Mutating a nanobody against an Actinomycetota C4-type zinc ribbon domain-containing protein

The target was a C4-type zinc ribbon domain-containing protein from Actinomycetota.

Target sequence, possibly one domain of the protein: MKADVAQQKLLLELAEVDAEITRAEHRTKNLPEQKAVDEAQAAHREVGDRLAAIRLALDDIDAQVAKLETEIDGVRQREDRDRALLEGGTVDAKQLTDLQHELETLQRRQASLEDSQLELMEKREELAAQEAEQVAASEQSQTALTDAQRAADDARAELSQTKERAQSRRAEVVAALDGELVTLYERQRTRSGVGAAPLQGRRCGACRIEIDRGESARIAAAAEDDIVRCPECSAILLRFKGANA

Starting nanobody, numbered sequentially along the chain: EVQLLESGGGEVQPGGSLRLSCAASGFTFRNNFMSWYRQAPGKQREWVSTIDRDGGANYAESVKGRFTISRDNAKNTLYLQMSSLRAEDTAVYYCATPNLKKVGGYYTLEKDYWGQGTLVTVKP

Computed backbone of the complex, before any changes:
Amino acid sequence: MKADVAQQKLLLELAEVDAEITRAEHRTKNLPEQKAVDEAQAAHREVGDRLAAIRLALDDIDAQVAKLETEIDGVRQREDRDRALLEGGTVDAKQLTDLQHELETLQRRQASLEDSQLELMEKREELAAQEAEQVAASEQSQTALTDAQRAADDARAELSQTKERAQSRRAEVVAALDGELVTLYERQRTRSGVGAAPLQGRRCGACRIEIDRGESARIAAAAEDDIVRCPECSAILLRFKGANA
Amino acid sequence: EVQLLESGGGEVQPGGSLRLSCAASGFTFRNNFMSWYRQAPGKQREWVSTIDRDGGANYAESVKGRFTISRDNAKNTLYLQMSSLRAEDTAVYYCATPNLKKVGGYYTLEKDYWGQGTLVTVKP
């Protein structure tokens, strides 16, 4: 098969455009910016989970405080009743002694309940401070996630534009190539992923295997317009001056 | 025990809509972050969307503008409204939430709970 140097230069451009398309497709599937999004999302979820745990603990403490307030109110009501009975003067000496004992017991119980309430309120203050810290961390992780999402969107848009321009140029190059040459190139590209590559000394630019001296001599002796192929991978080998630029 | 049960999957044409539900029980629903994930055949499970307790939502870029996550705390139910469906949205959809274990008046985080999944098929 024969093709002049102008056709061979177009074939190198076709290979370069196809490599660009393949690289853009591969990067779209393995986008580093998407990895950053995934990491920022995991960090944001971690903070949100921590915040949920703190809020459950705060809810539990609030329920315990409400229960203690009810118990304290109950003790105070009994104290008030007992004091009113003592001051009313309607009880006998045994009843007086019993009421005084009950009042002493109620006063000890009230002090114990109030001490418990103070402990819970101190714990509540600690958890509220932790909640405030995690709310701030949540806002920061949300911003980081939003920024990462924007960077990934921008990268995808850039890759899409690159692919569209390369596909348009590909169509122009294919239209300028001989149909038999395009058929050979496409068959080889489908088979091995690379349809054409420059010859780099004795090395195939596609498979990177060094061509033995006998085959290399035969390739070097071929006419300038002869289409030669790698003896290992069958890719079209481009030998024209400047193919390795 | 924590239970998550997805429903609402089915077959739909491209451009169609579906609403997925996740009925939740065995935990304090209103306090948890709730998430949707999906797994296409032969692929790894991927994150779709998350909603926090206050209704703040985040979406994977592939579904942003097409999917809406929401929650009904009175019914302990998580939703995913899917619209403008495409062939690449075909997957089993899972809901998930963190496992919160109470220890000594505090809560610790353990491995997430997952539902059994509901299949969404978008015909080519």

Every structure and binding outcome here came from prediction, and nothing was measured.

Step 1 applied R53→L/N58→D/K102→R/L109→P to the starting nanobody and was predicted to impair binding. In the starting binder, R53 had rested against the target's like-charged R55, N58 against its L145, and L109 against its D49 and R50, while K102 formed a salt bridge with target D60. The variant could not be placed reliably on the target, so the loss could not be traced to any one mutation. The starting design was retained.

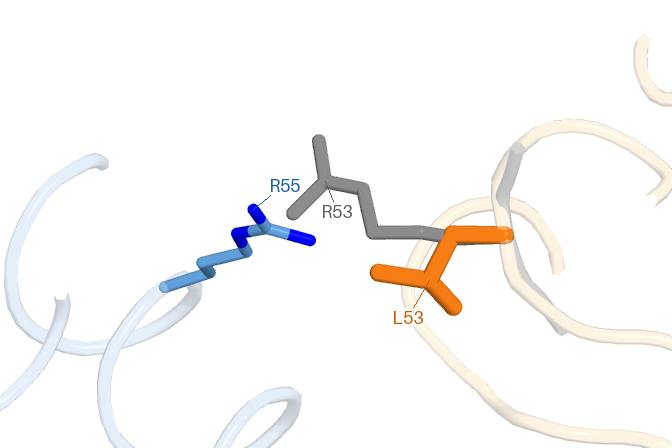
R53→L overlaid on the earlier pose near target R55, with the old side chain gray, the new one orange and the target blue. These views use one predicted model apiece and draw its polar contacts as dashes; a bond that most other predictions lack is treated as absent in the text.

Step 2, S35→H in CDR1, was predicted to improve binding greatly. The small serine had only grazed target R45, whereas histidine lay against that arginine and formed a hydrogen bond with it. A neutral histidine offers both a flat ring and a nitrogen that accepts hydrogen bonds, and its longer reach probably let it engage a side chain that serine could not. This became the best design so far.

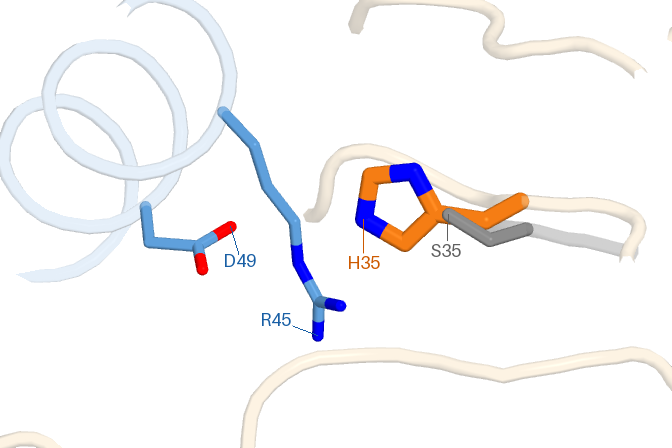
S35→H beside target R45 and D49.

In step 3, the CDR3 mutation P98→K underperformed in silico. Lysine kept the contact that proline had made with target D49, but it brought a positive charge close to target R45, and the binder's H35 lost its hydrogen bond to that arginine. Disturbing this bond may have caused the decline. The mutation was dropped.

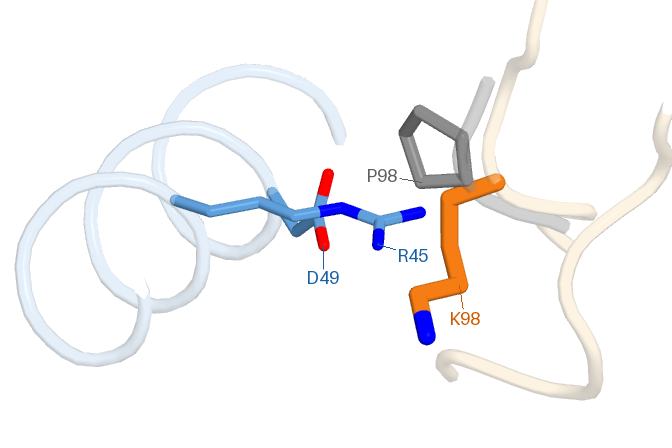
P98→K with target R45 and D49.

Step 4 introduced D112→W in CDR3, and the variant was predicted to bind far worse. The aspartate had formed a salt bridge with target R45, which a bulky, uncharged tryptophan cannot reproduce. No dependable model of the new complex emerged, so the missing charge pair was a likely explanation rather than a demonstrated one. The binder kept D112.

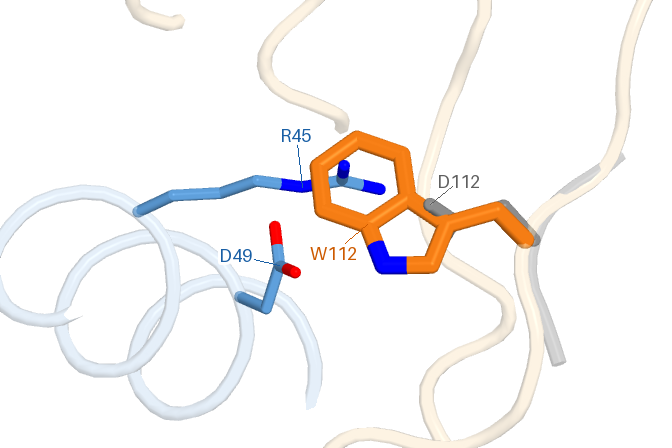
D112→W superimposed on the earlier pose, with target R45 and D49.

Step 5 combined H35→S/N58→D/Y106→F/D112→R and underperformed by a wide margin in silico. Beforehand, the binder's H35 and D112 had both held target R45, Y106 had leaned on target K123 and L127, and N58 had just brushed target H44 and Q142. The variant's position was uncertain. Removing two partners of R45 and turning one of them positive plausibly hurt, although the individual effects could not be separated. None of the mutations was kept.

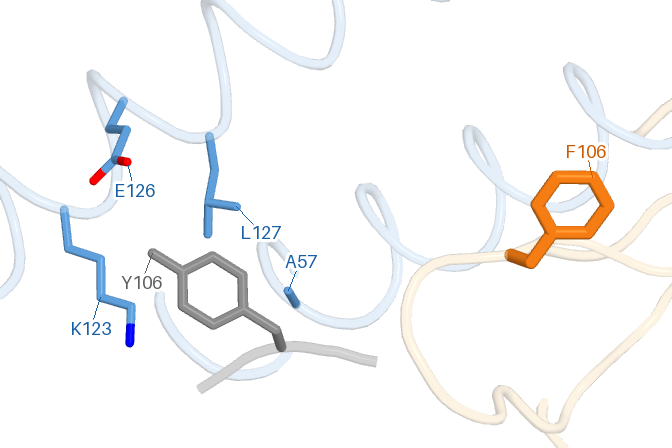
Y106→F overlaid on the earlier pose among target A57, K123, E126 and L127.

With R53→Y in CDR2, step 6 outperformed the best design so far in silico. Arginine had made only glancing contact with target R55, while tyrosine settled against both L51 and R55 of the target. The binder's F33 also gained contacts with target H44 and R45. An uncharged ring can lie along a leucine and an arginine without repulsion, which may explain the gain. This variant was carried forward.

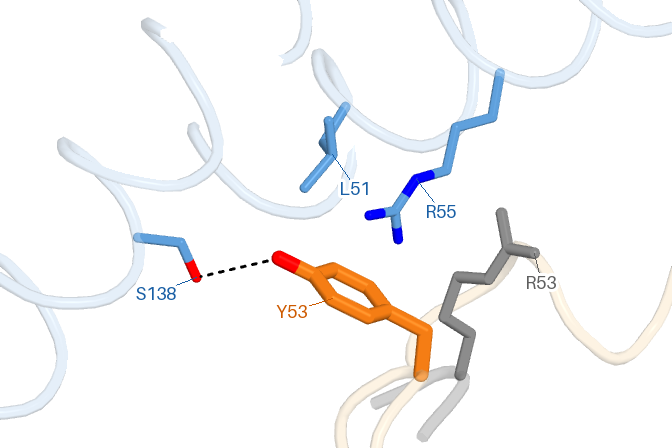
R53→Y near target L51, R55 and S138.

Step 7 made N31→F/Y53→R/P98→K/G105→W and was predicted to improve binding further. In CDR1, N31 had touched target A52 and hydrogen-bonded to target D59; phenylalanine instead lay across the target's R55, L56 and D59. In CDR3, G105 had scarcely reached target A57, whereas tryptophan spanned the target's D60, I61 and Q64 on one helical stretch and L120 and K123 on another. The neighboring Y106 gained a hydrogen bond to target E126.

There were apparent costs too. The restored R53 sat against the like-charged target R55, K98 touched target D49 but lay near the positive R45, and the binder's F33 lost its contacts with target H44 and R45. Since arginine at 53 and lysine at 98 had each fared worse in single comparisons, the added aromatic surface at 31, 105 or both probably outweighed them, though neither ring was introduced alone. All four mutations passed into the new best design so far.

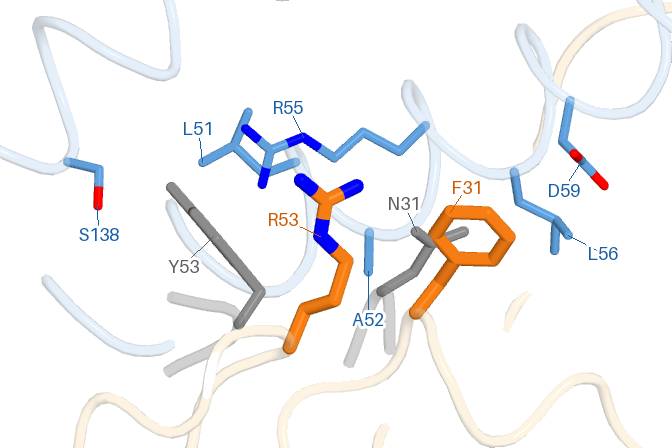
N31→F and Y53→R with target L51, A52, R55, L56 and D59.

For step 8, Y107→H in CDR3, the prediction was much worse binding. Tyrosine had covered the target's A53, L56, A57 and D60 and hydrogen-bonded to D60. Histidine is shorter and more polar, so it may have been unable to cover this largely nonpolar patch while reaching the aspartate, but there was no trustworthy pose to confirm that. Tyrosine stayed.

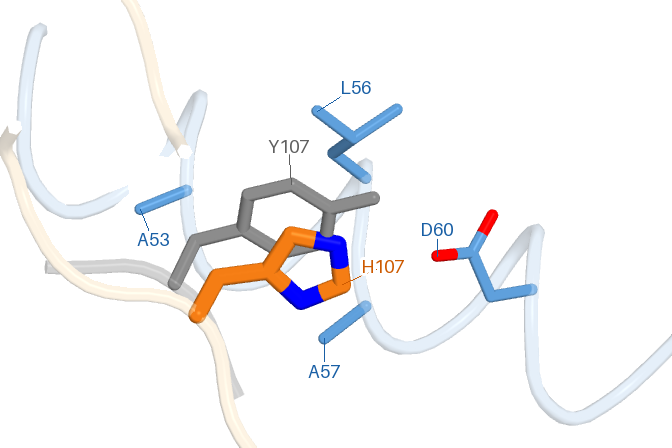
Y107→H set onto the earlier pose, with target A53, L56, A57 and D60.

Step 9, N58→L in CDR2, left predicted binding about the same. Asparagine had hydrogen-bonded to target Q142 and touched target L145, while leucine rested on target H44 and Q142. Elsewhere, the binder's D112 came close to the like-charged target D49. The hydrogen bond was apparently dispensable, or else offset by the new packing. The mutation was not adopted.

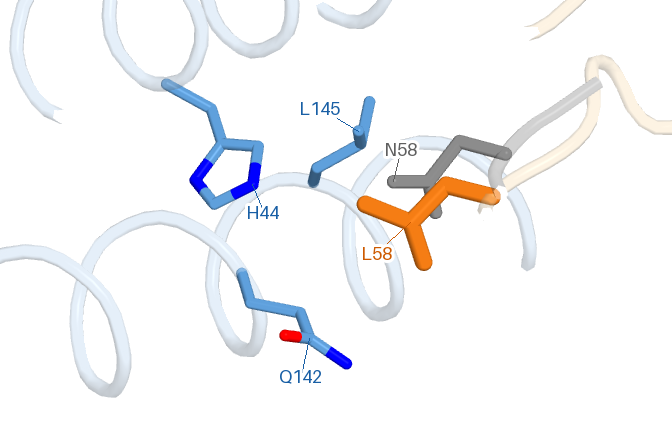
N58→L among target H44, Q142 and L145.

Step 10 brought together N58→P/W105→Y/Y107→R/L109→F and was predicted to impair binding severely. It replaced the binder's hydrogen-bond partner for target Q142, the tryptophan spanning two target helical stretches, the tyrosine over target A53 to D60, and the leucine against target D49 and R50. The new contacts could not be modelled with confidence. Losing Y107 was a reasonable suspect after step 8, but any of the others could have contributed. The set was discarded.

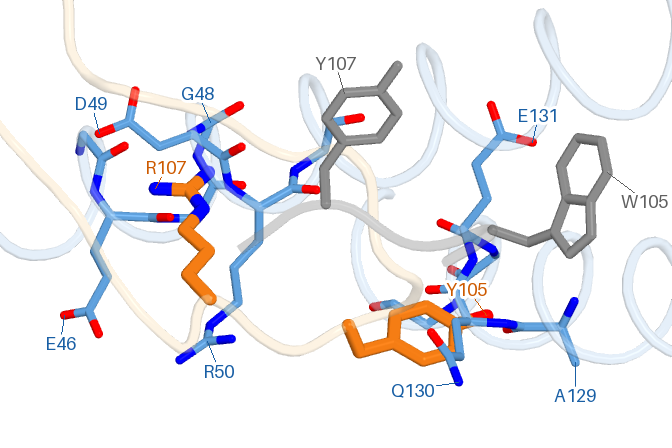
W105→Y and Y107→R overlaid on the earlier pose, with target R45 to L51 and A129 to E133.

In step 11, Y59→L in CDR2 made no appreciable difference in silico. Both residues hydrogen-bonded to target Q149 through the backbone, which probably explains why the side chain could be exchanged. The binder's F33 picked up a contact with target R45 without evident benefit. The best design so far kept Y59.

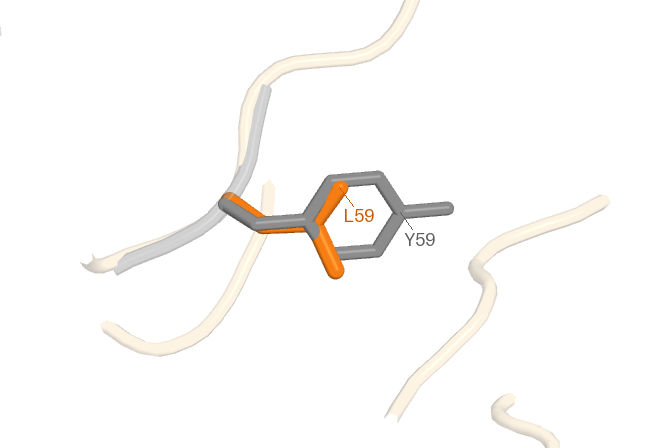
Y59→L, with no target residue near enough to be drawn.

The variant in step 12, F31→V/N58→L/Y59→F/Y107→R, was predicted to bind far worse. It yielded no reliable complex. Leucine at 58 had been tolerated alone, and position 59 had bonded to the target through the backbone, so suspicion fell mainly on the binder's F31 and Y107, whose rings had both lain against target L56. Their separate shares remained unknown, and nothing was carried forward.

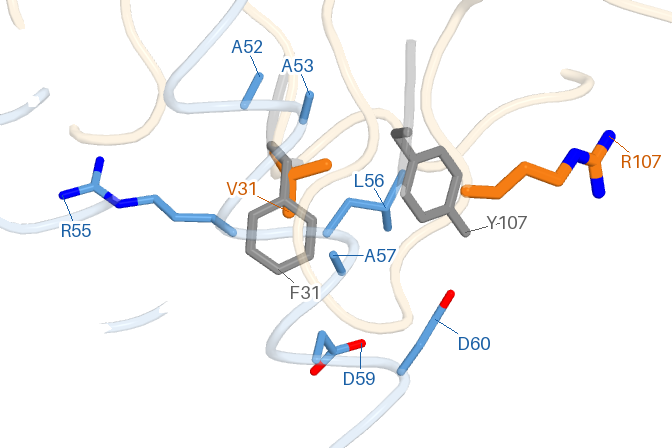
Y107→R and F31→V superimposed on the earlier pose, with target A52, A53, R55, L56, A57, D59 and D60.

Step 13 tested R30→K in CDR1, and predicted binding was essentially unchanged. Arginine had formed a salt bridge with target D59, whereas lysine hardly reached it. The bridge therefore seemed to contribute little, at least while a positive charge remained nearby. Arginine was retained.

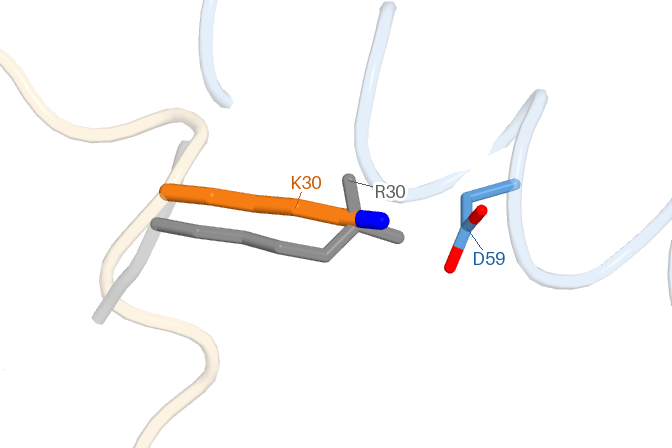
R30→K beside target D59.

Step 14, F31→D in CDR1, underperformed heavily in silico. Phenylalanine had covered target R55, L56 and D59, but aspartate touched only L56. The binder's T28 also lost its contact with that leucine, and its R30 lost the salt bridge to target D59. Other contacts shifted: binder R53 exchanged its charge repulsion with target R55 for a salt bridge to D59, while binder F33 and E61 reached target A52 and Q149, respectively. These gains evidently did not compensate. A small, negative side chain was probably a poor match for a leucine flanked by an aspartate, and F31 was kept.

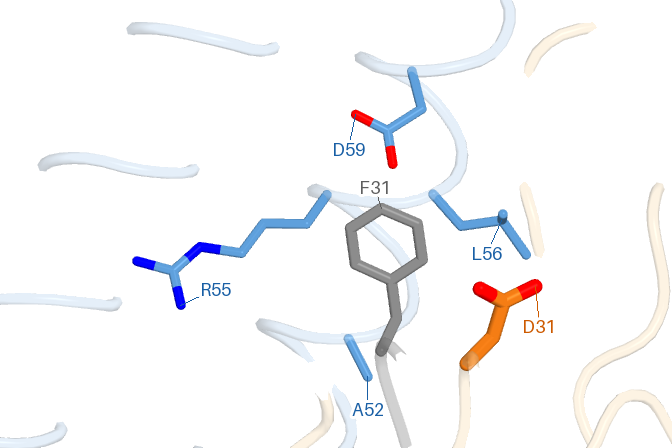
F31→D with target A52, R55, L56 and D59.

Step 15 applied R30→W/F31→Y/H35→E/R53→D and was predicted to impair binding sharply. Previously the binder's R30 had paired with target D59, F31 had covered the patch around target L56, H35 had held target R45, and R53 had adjoined target R55. Acidic residues facing those two arginines might look complementary, yet no convincing pose was found, and the contacts could not show why. The best design so far stood.

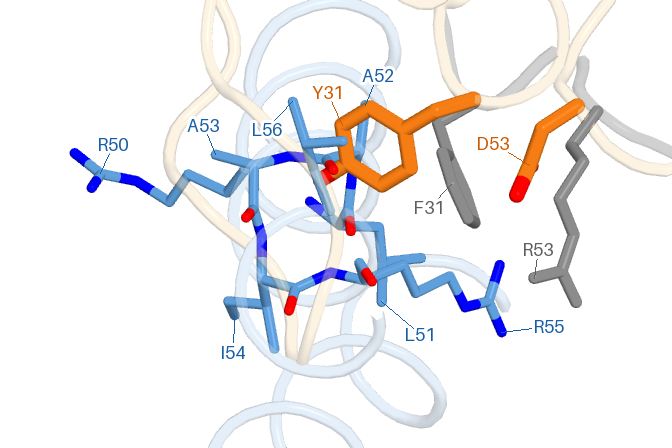
F31→Y and R53→D set onto the earlier pose, with target R50 to L56.

In step 16, F33→L/R53→Y/N58→K/K98→H was predicted to bind much worse. The binder's F33 had lain over target G48, R53 against target R55, N58 against target Q142 and L145, and K98 against target D49. The variant's placement was unresolved. A glycine leaves room on a helix for a flat ring, so losing F33 may have mattered, but this was never tested alone. Tyrosine at 53, helpful in step 6, did not rescue the combination, which was set aside.

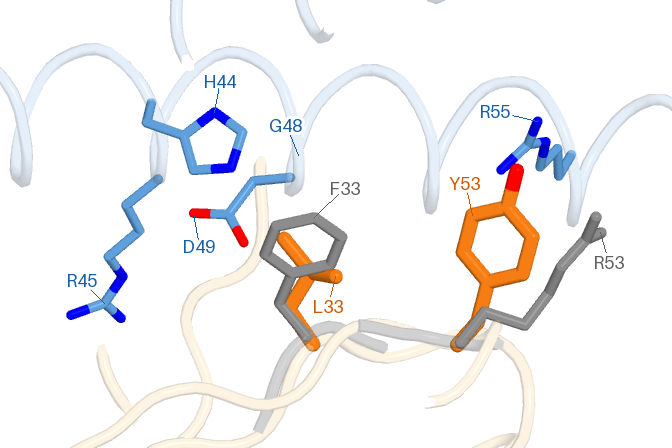
F33→L and R53→Y overlaid on the earlier pose, with target H44, R45, G48, D49 and R55.

The best design overall came from step 7 and differed from the start by N31→F/S35→H/P98→K/G105→W. It was predicted to bind far better than the starting nanobody, with moderate confidence in its modelled interface.

Final nanobody: EVQLLESGGGEVQPGGSLRLSCAASGFTFRFNFMHWYRQAPGKQREWVSTIDRDGGANYAESVKGRFTISRDNAKNTLYLQMSSLRAEDTAVYYCATKNLKKVGWYYTLEKDYWGQGTLVTVKP

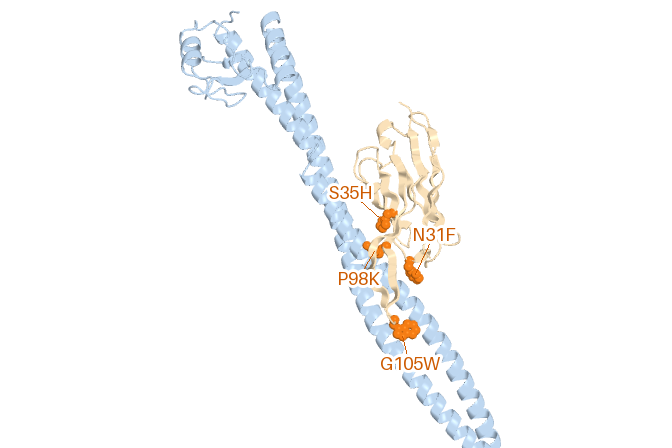
The final complex, with the target pale blue, the binder pale orange and the side chains that differ from the start as orange spheres.

The predictions favored a binder that engaged two regions of the target's helical surface. The first was target R45, met by histidine at binder position 35 and aspartate at 112, each supported by a single mutation, along with a hydrogen bond from the framework's Y37. The second ran from target A53 to D60 and suited aromatic side chains, namely phenylalanine at binder position 31 and tyrosine at 107. Tryptophan at 105 extended this coverage to target L120 and K123, though its contribution was never isolated. Tyrosine at binder position 53 and proline at 98 were preferred in single comparisons, but neither was tried alone in the final design.

The binder tolerated lysine at 30 and leucine at 58 or 59 without gaining from them. The predictions argued against an acidic residue at 31, against giving up the tyrosine at 107, and against removing the partners of target R45 at 35 and 112.